A lysine on one of the target's helices lay at the heart of this site, with nonpolar side chains and other charged residues around it. The target was a DUF2891 family protein from Bacteroidota, possibly a single domain of it, and the binder was a 126-residue nanobody. All structures were models, and every effect on binding came from computation rather than experiment.

Target sequence: MKYYLAALLVTTSLCFSQQLTEVQAVALAKLPMKCLQQEYPNKLSQMLADSTELAGPKTLHPAFYGCFDWHSSVHGHWSLVYLLNRFPNLAGREEIINKLKINLSKENIAQEIAYLNKKPL

Starting nanobody: QVQLVESGGGPVEAGGSLRLSCAASGRTDSIDVMAWFRQAPGKEREFLSVLRLDTGSTSIADSVKGRFTMSRDPAKITVYLQMNGLKPEDTAVYYCAAADFYLAVLLKDKYFYDDWGQGTQVTVSS

Folding the sequences together gives this model.
Amino acid sequence: MKYYLAALLVTTSLCFSQQLTEVQAVALAKLPMKCLQQEYPNKLSQMLADSTELAGPKTLHPAFYGCFDWHSSVHGHWSLVYLLNRFPNLAGREEIINKLKINLSKENIAQEIAYLNKKPL
Amino acid sequence: QVQLVESGGGPVEAGGSLRLSCAASGRTDSIDVMAWFRQAPGKEREFLSVLRLDTGSTSIADSVKGRFTMSRDPAKITVYLQMNGLKPEDTAVYYCAAADFYLAVLLKDKYFYDDWGQGTQVTVSS
């Protein structure tokens, strides 16, 4: 019993002492940096009212078309923003910010909002 | 293109106040945010404050909160930095910046800003 409690305390201490390093942050950024501007493959899940609604992922989601689907695209953008805020000197900051500025432009975000208004919950 | 011109810098005694101005000209209809940064000798350019032109809302860095206030002229594309309780540590070149993009969590990062003024020197004597 005493040894199991001591082992439990040691494992929880080790978990809390681990921090995300900048090397790990650079590695974590690689996947979203690769996929945020890759339109295909894509899982575009929507109900089409008729053929006039047929369009490609980037046309429908000009900000969030990458990374397979809308949900993964949003998470990819969020993780890059998180890493930039957590690591002020993150290697590759300028490239990350430039990609975010392209995807999250005022025009693209306005079109994403217009898409949501056409497809009510 | 956008041109940004800072003014109002100069020498000031510790505890004093200055008001900096930044006037934007050129293609100003594309500006969404304007910001103040500063750069002390041998240091990186430091974010101080940002203002969104569409709402007038501002954000200010913790290091100067309570002493510095950002505002704008509602009739022009002109922003101000009111600096009170100045300290020798506030000695720096003060820069105005502008961008056509506003993701609030990233507005503190110098890489977001496309247009920069030439800067105005503020020197705080003890």

Residues are numbered sequentially along each chain, not by an antibody scheme. At the start, that lysine, the target's K101, met the binder's F101, F112 and D114, all in CDR3. Every substitution below was made in the binder, on the best design so far, and lay in CDR3 unless noted.

In terms of binding the target, A99D was predicted to make the binder inferior to the starting design. A99 had no steady target contact, and the aspartate variant could not be placed reliably, so contacts did not explain the loss.

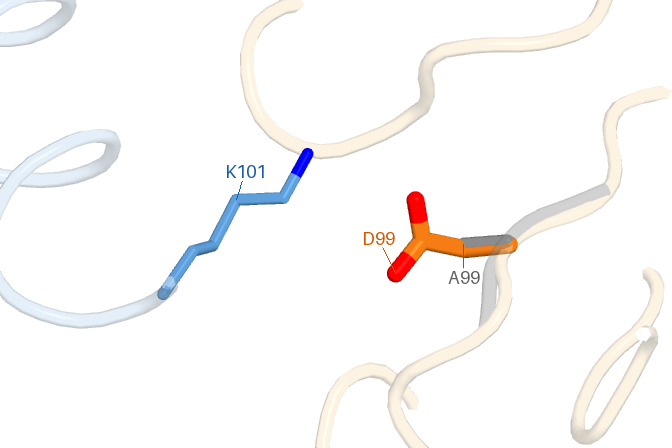
A99D overlaid on the earlier pose near the target's K101, with the old side chain gray, the new one orange and target residues blue. These views use one predicted model apiece and draw its polar contacts as dashes; a bond that most other predictions lack is treated as absent in the text.

A104P strengthened predicted binding and was carried forward. Neither alanine nor proline touched the target steadily, but the backbone of the binder's Y111 gained a hydrogen bond to the target's K101. Proline restricts backbone motion and may have steadied the loop in a useful shape.

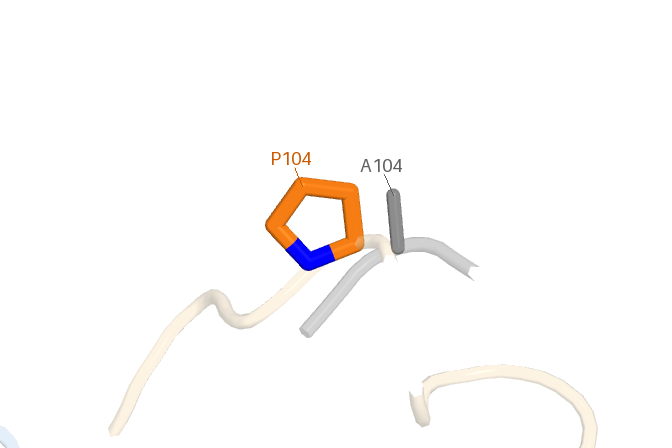
A104P, with no target residue close enough to draw.

The binder with Y111Q was expected to bind far less avidly than the best design so far. The tyrosine had rested against the target's R93, E94 and I97, besides making that new backbone bond. With glutamine no dependable pose emerged, suggesting that the broad ring helped seat the loop.

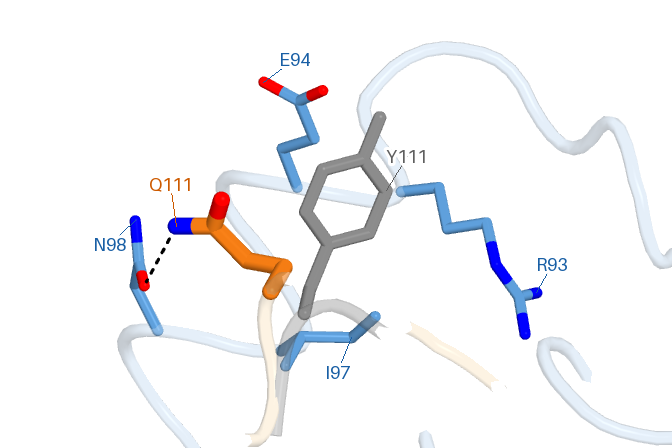
Y111Q beside the target's R93, E94, I97 and N98.

For modelled binding, D114F made the binder far inferior. The aspartate had formed a salt bridge with the target's K101, and the phenylalanine variant had no convincing placement. Charge and size changed together, so this candidate alone could not say which mattered.

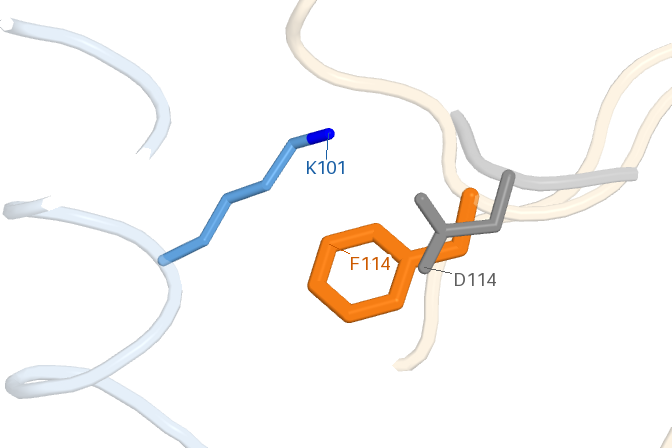
D114F beside the target's K101.

D109N sharply weakened predicted binding. D109 had paired with the target's R93 and leaned on I97, whereas the asparagine variant gave no trustworthy pose. Asparagine keeps nearly the same shape without the negative charge, which pointed to the salt bridge as the important feature.

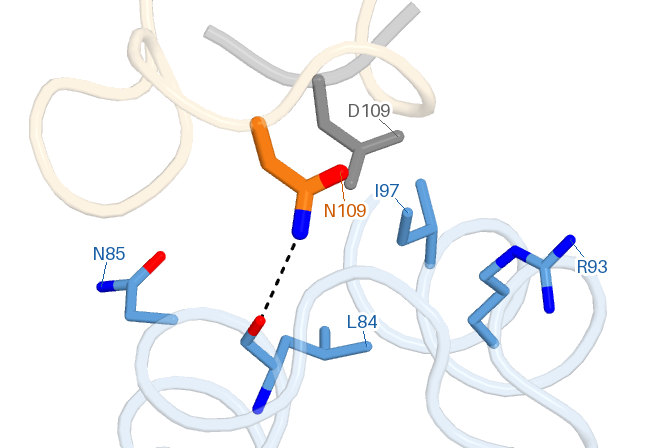
D109N among the target's L84, N85, R93 and I97.

With D32Q, in CDR1, the binder was expected to bind less avidly. The aspartate's salt bridge to the target's K106 gave way to a glancing touch. A neutral amide probably offered that lysine too little attraction.

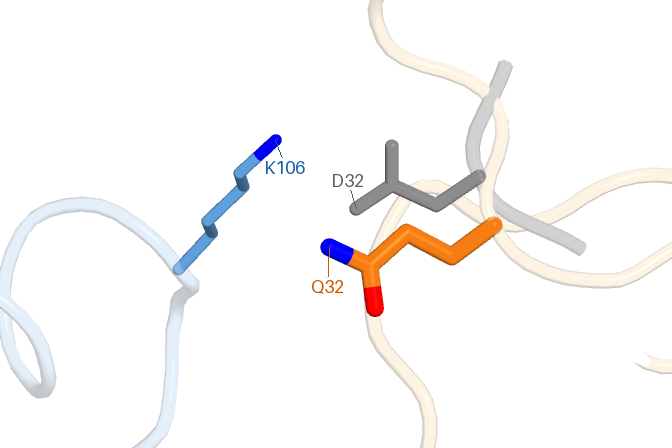
D32Q beside the target's K106.

As computed, D109Q left the binder far inferior to the best design so far. The model again could not settle on a pose once the aspartate facing the target's R93 and I97 was gone. A longer amide apparently could not stand in for the charge either.

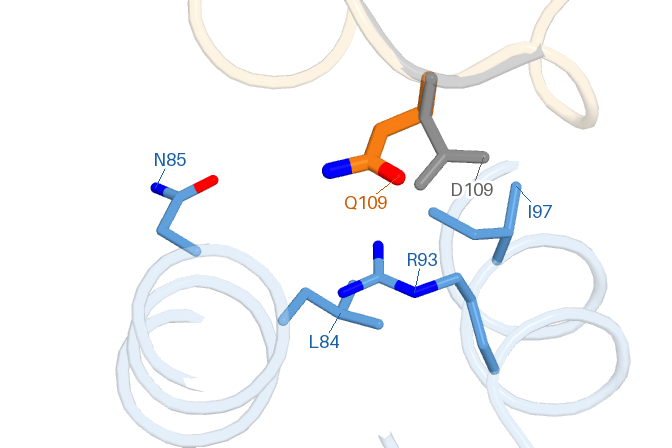
D109Q overlaid on the earlier pose, with the target's L84, N85, R93 and I97.

V105G strengthened predicted binding and was kept alongside A104P. The valine had lain against the target's V81, while the glycine used its backbone to hydrogen-bond to the target's N85. The binder's D109 also gained packing against R93. Removing the side chain may have let the loop approach more closely, outweighing the lost nonpolar contact.

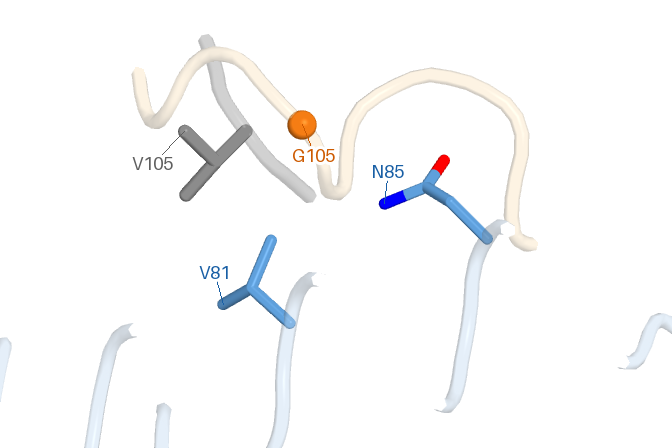
V105G near the target's V81 and N85.

The L103N candidate was expected to bind much less avidly. The leucine had nestled against the target's L104, and the asparagine instead hydrogen-bonded to that residue's backbone. The polar bond seemed a poor exchange for two leucines shielding each other from water.

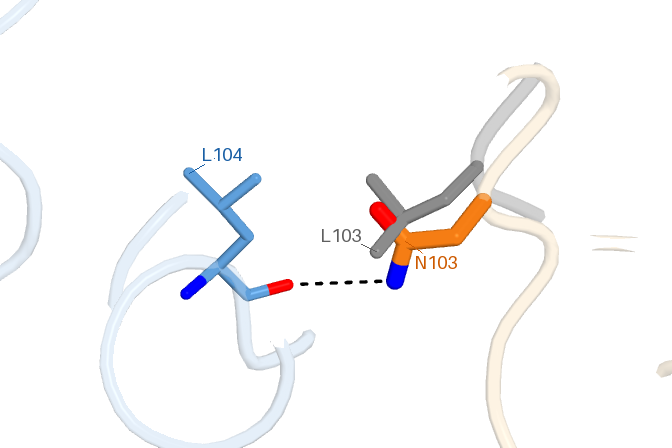
L103N beside the target's L104.

In modelled binding, Y111S made the binder inferior. Serine still touched the target's E94 and I97 and made a backbone hydrogen bond to K101, but it lost the tyrosine's contact with R93. It was probably too small to cover the same surface.

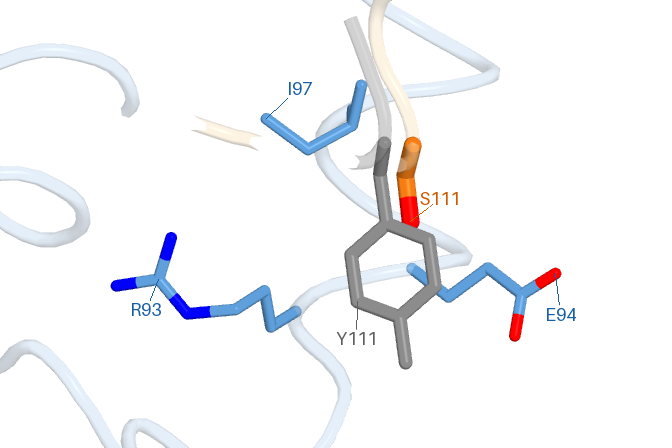
Y111S facing the target's R93, E94 and I97.

F101Q strengthened predicted binding and joined the two retained substitutions. By then the phenylalanine lay across the target's L104, S105 and K106, where a helix runs into a short loop. Glutamine hydrogen-bonded to the backbone of the target's K101 and L104 and packed against K101. Helix ends often leave backbone groups unpaired, which may explain why an amide suited this spot.

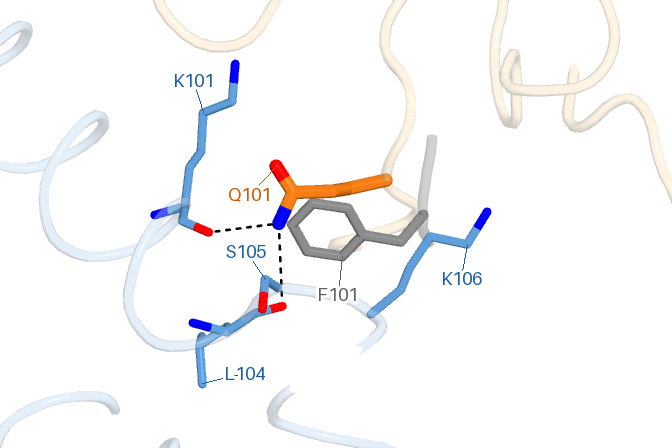
F101Q with the target's K101, L104, S105 and K106.

The binder with D114A was expected to bind about as avidly as the best design so far, which stayed unchanged. Alanine only grazed the target's K101, so the salt bridge appeared dispensable in this design. The earlier loss with phenylalanine therefore more likely reflected bulk, though it was tested in a different background.

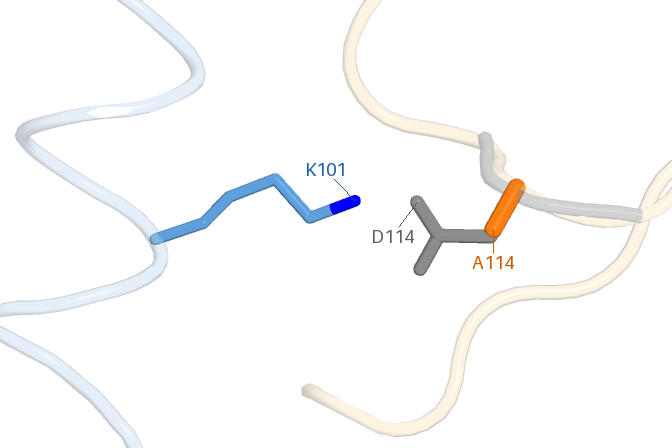
D114A beside the target's K101.

For predicted binding, D109W made the binder inferior. Tryptophan spread over the target's L84, P88, R93 and I97 but could not form the salt bridge to R93. The wider packing perhaps softened the loss relative to the amides, without making up for the charge.

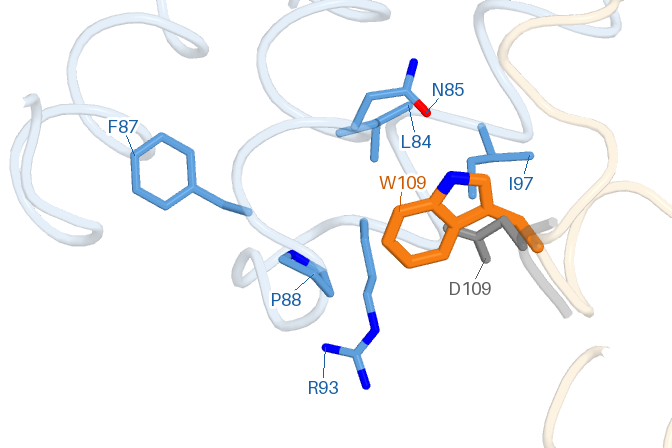
D109W among the target's L84, N85, F87, P88, R93 and I97.

D100K left predicted binding about as it was and was not adopted. The aspartate had only brushed the target's K106, and the lysine made a hydrogen bond to it through its own backbone. Such tolerance of a charge reversal suggested that the side chain contributed little.

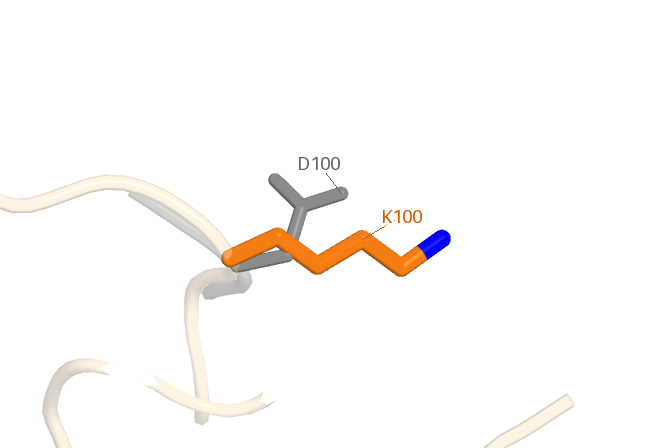
D100K, with no target residue near enough to be shown.

With L106H, the binder was expected to bind far less avidly. The leucine, initially against the target's L84, now sat on the target's L100, and the histidine variant lacked a credible pose. A polar, rigid ring was probably ill suited to this nonpolar patch.

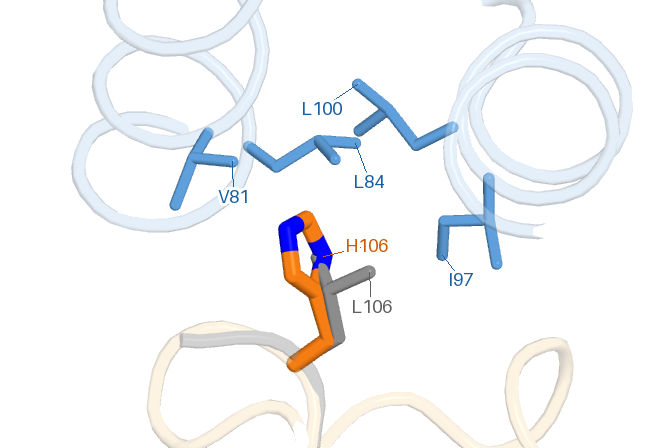
L106H overlaid on the earlier pose, with the target's V81, L84, I97 and L100.

In computed binding, Q101N put the binder on par with the best design so far, and glutamine stayed. The shorter amide kept the hydrogen bond to the backbone of the target's L104 but lost its contacts with K101. Both it and the binder's D32 gained packing on the target's K106, which may have compensated.

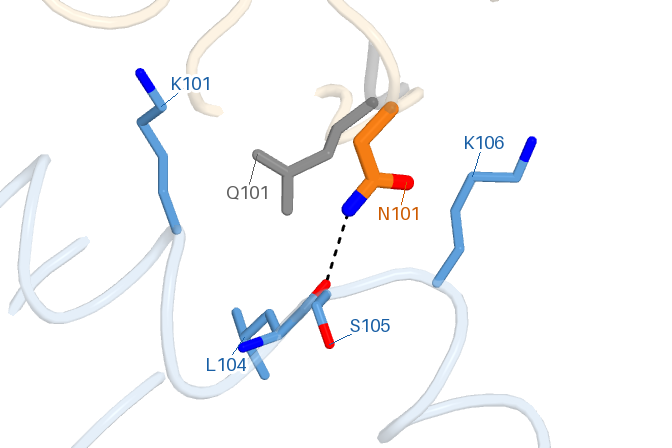
Q101N with the target's K101, L104, S105 and K106.

D100G made no appreciable difference to predicted binding and was not retained. Like aspartate, glycine made only fleeting contact with the target's K106, again suggesting that this position needed no particular side chain.

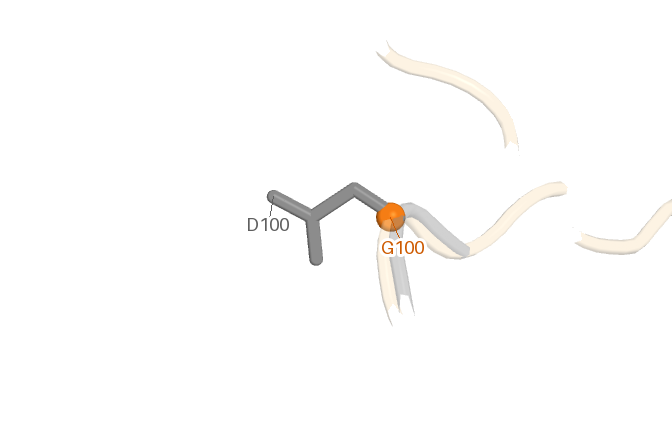
D100G, with no target residue within drawing range.

The binder with Y111K was expected to bind less avidly. Lysine packed against the target's E94 and formed a salt bridge with it, but gave up the tyrosine's contacts with R93 and I97. One charge pair apparently could not replace the ring's broad coverage.

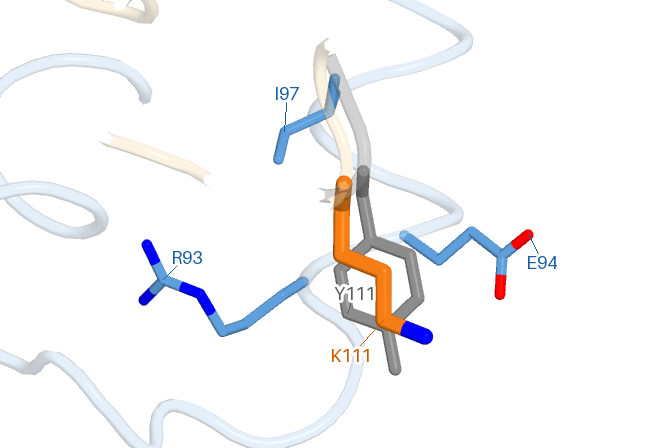
Y111K facing the target's R93, E94 and I97.

The best design overall combined F101Q, A104P and V105G. It was predicted to bind far better than the starting nanobody, although its modelled interface was only moderately confident.

Final nanobody: QVQLVESGGGPVEAGGSLRLSCAASGRTDSIDVMAWFRQAPGKEREFLSVLRLDTGSTSIADSVKGRFTMSRDPAKITVYLQMNGLKPEDTAVYYCAAADQYLPGLLKDKYFYDDWGQGTQVTVSS

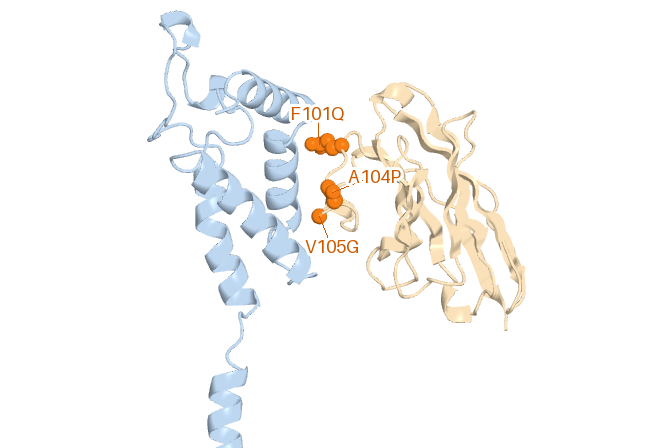
The whole final complex, with the target pale blue, the binder pale orange and side chains that differ from the start as orange spheres.

The predictions favored a binder that met this target mainly through CDR3. They favored aspartate at binder position 109 for the target's R93, and at position 32 in CDR1 for the target's K106. Tyrosine was preferred at 111, spanning the target's R93, E94 and I97, and leucines at 103 and 106, against the target's L104 and L100 respectively. The binder's F112 stayed in contact with the target's K101 but was never varied.

Within the loop, the models preferred an amide at 101, glutamine or asparagine, to bond with the target's backbone, along with proline at 104 and glycine at 105. Position 100 accepted lysine or glycine, and 114 accepted alanine. The changes to avoid, by these predictions, were neutralizing D32 or D109, replacing the Y111 ring with a polar or charged chain, putting polar residues at 103 or 106, and introducing aspartate at 99 or a bulky ring at 114.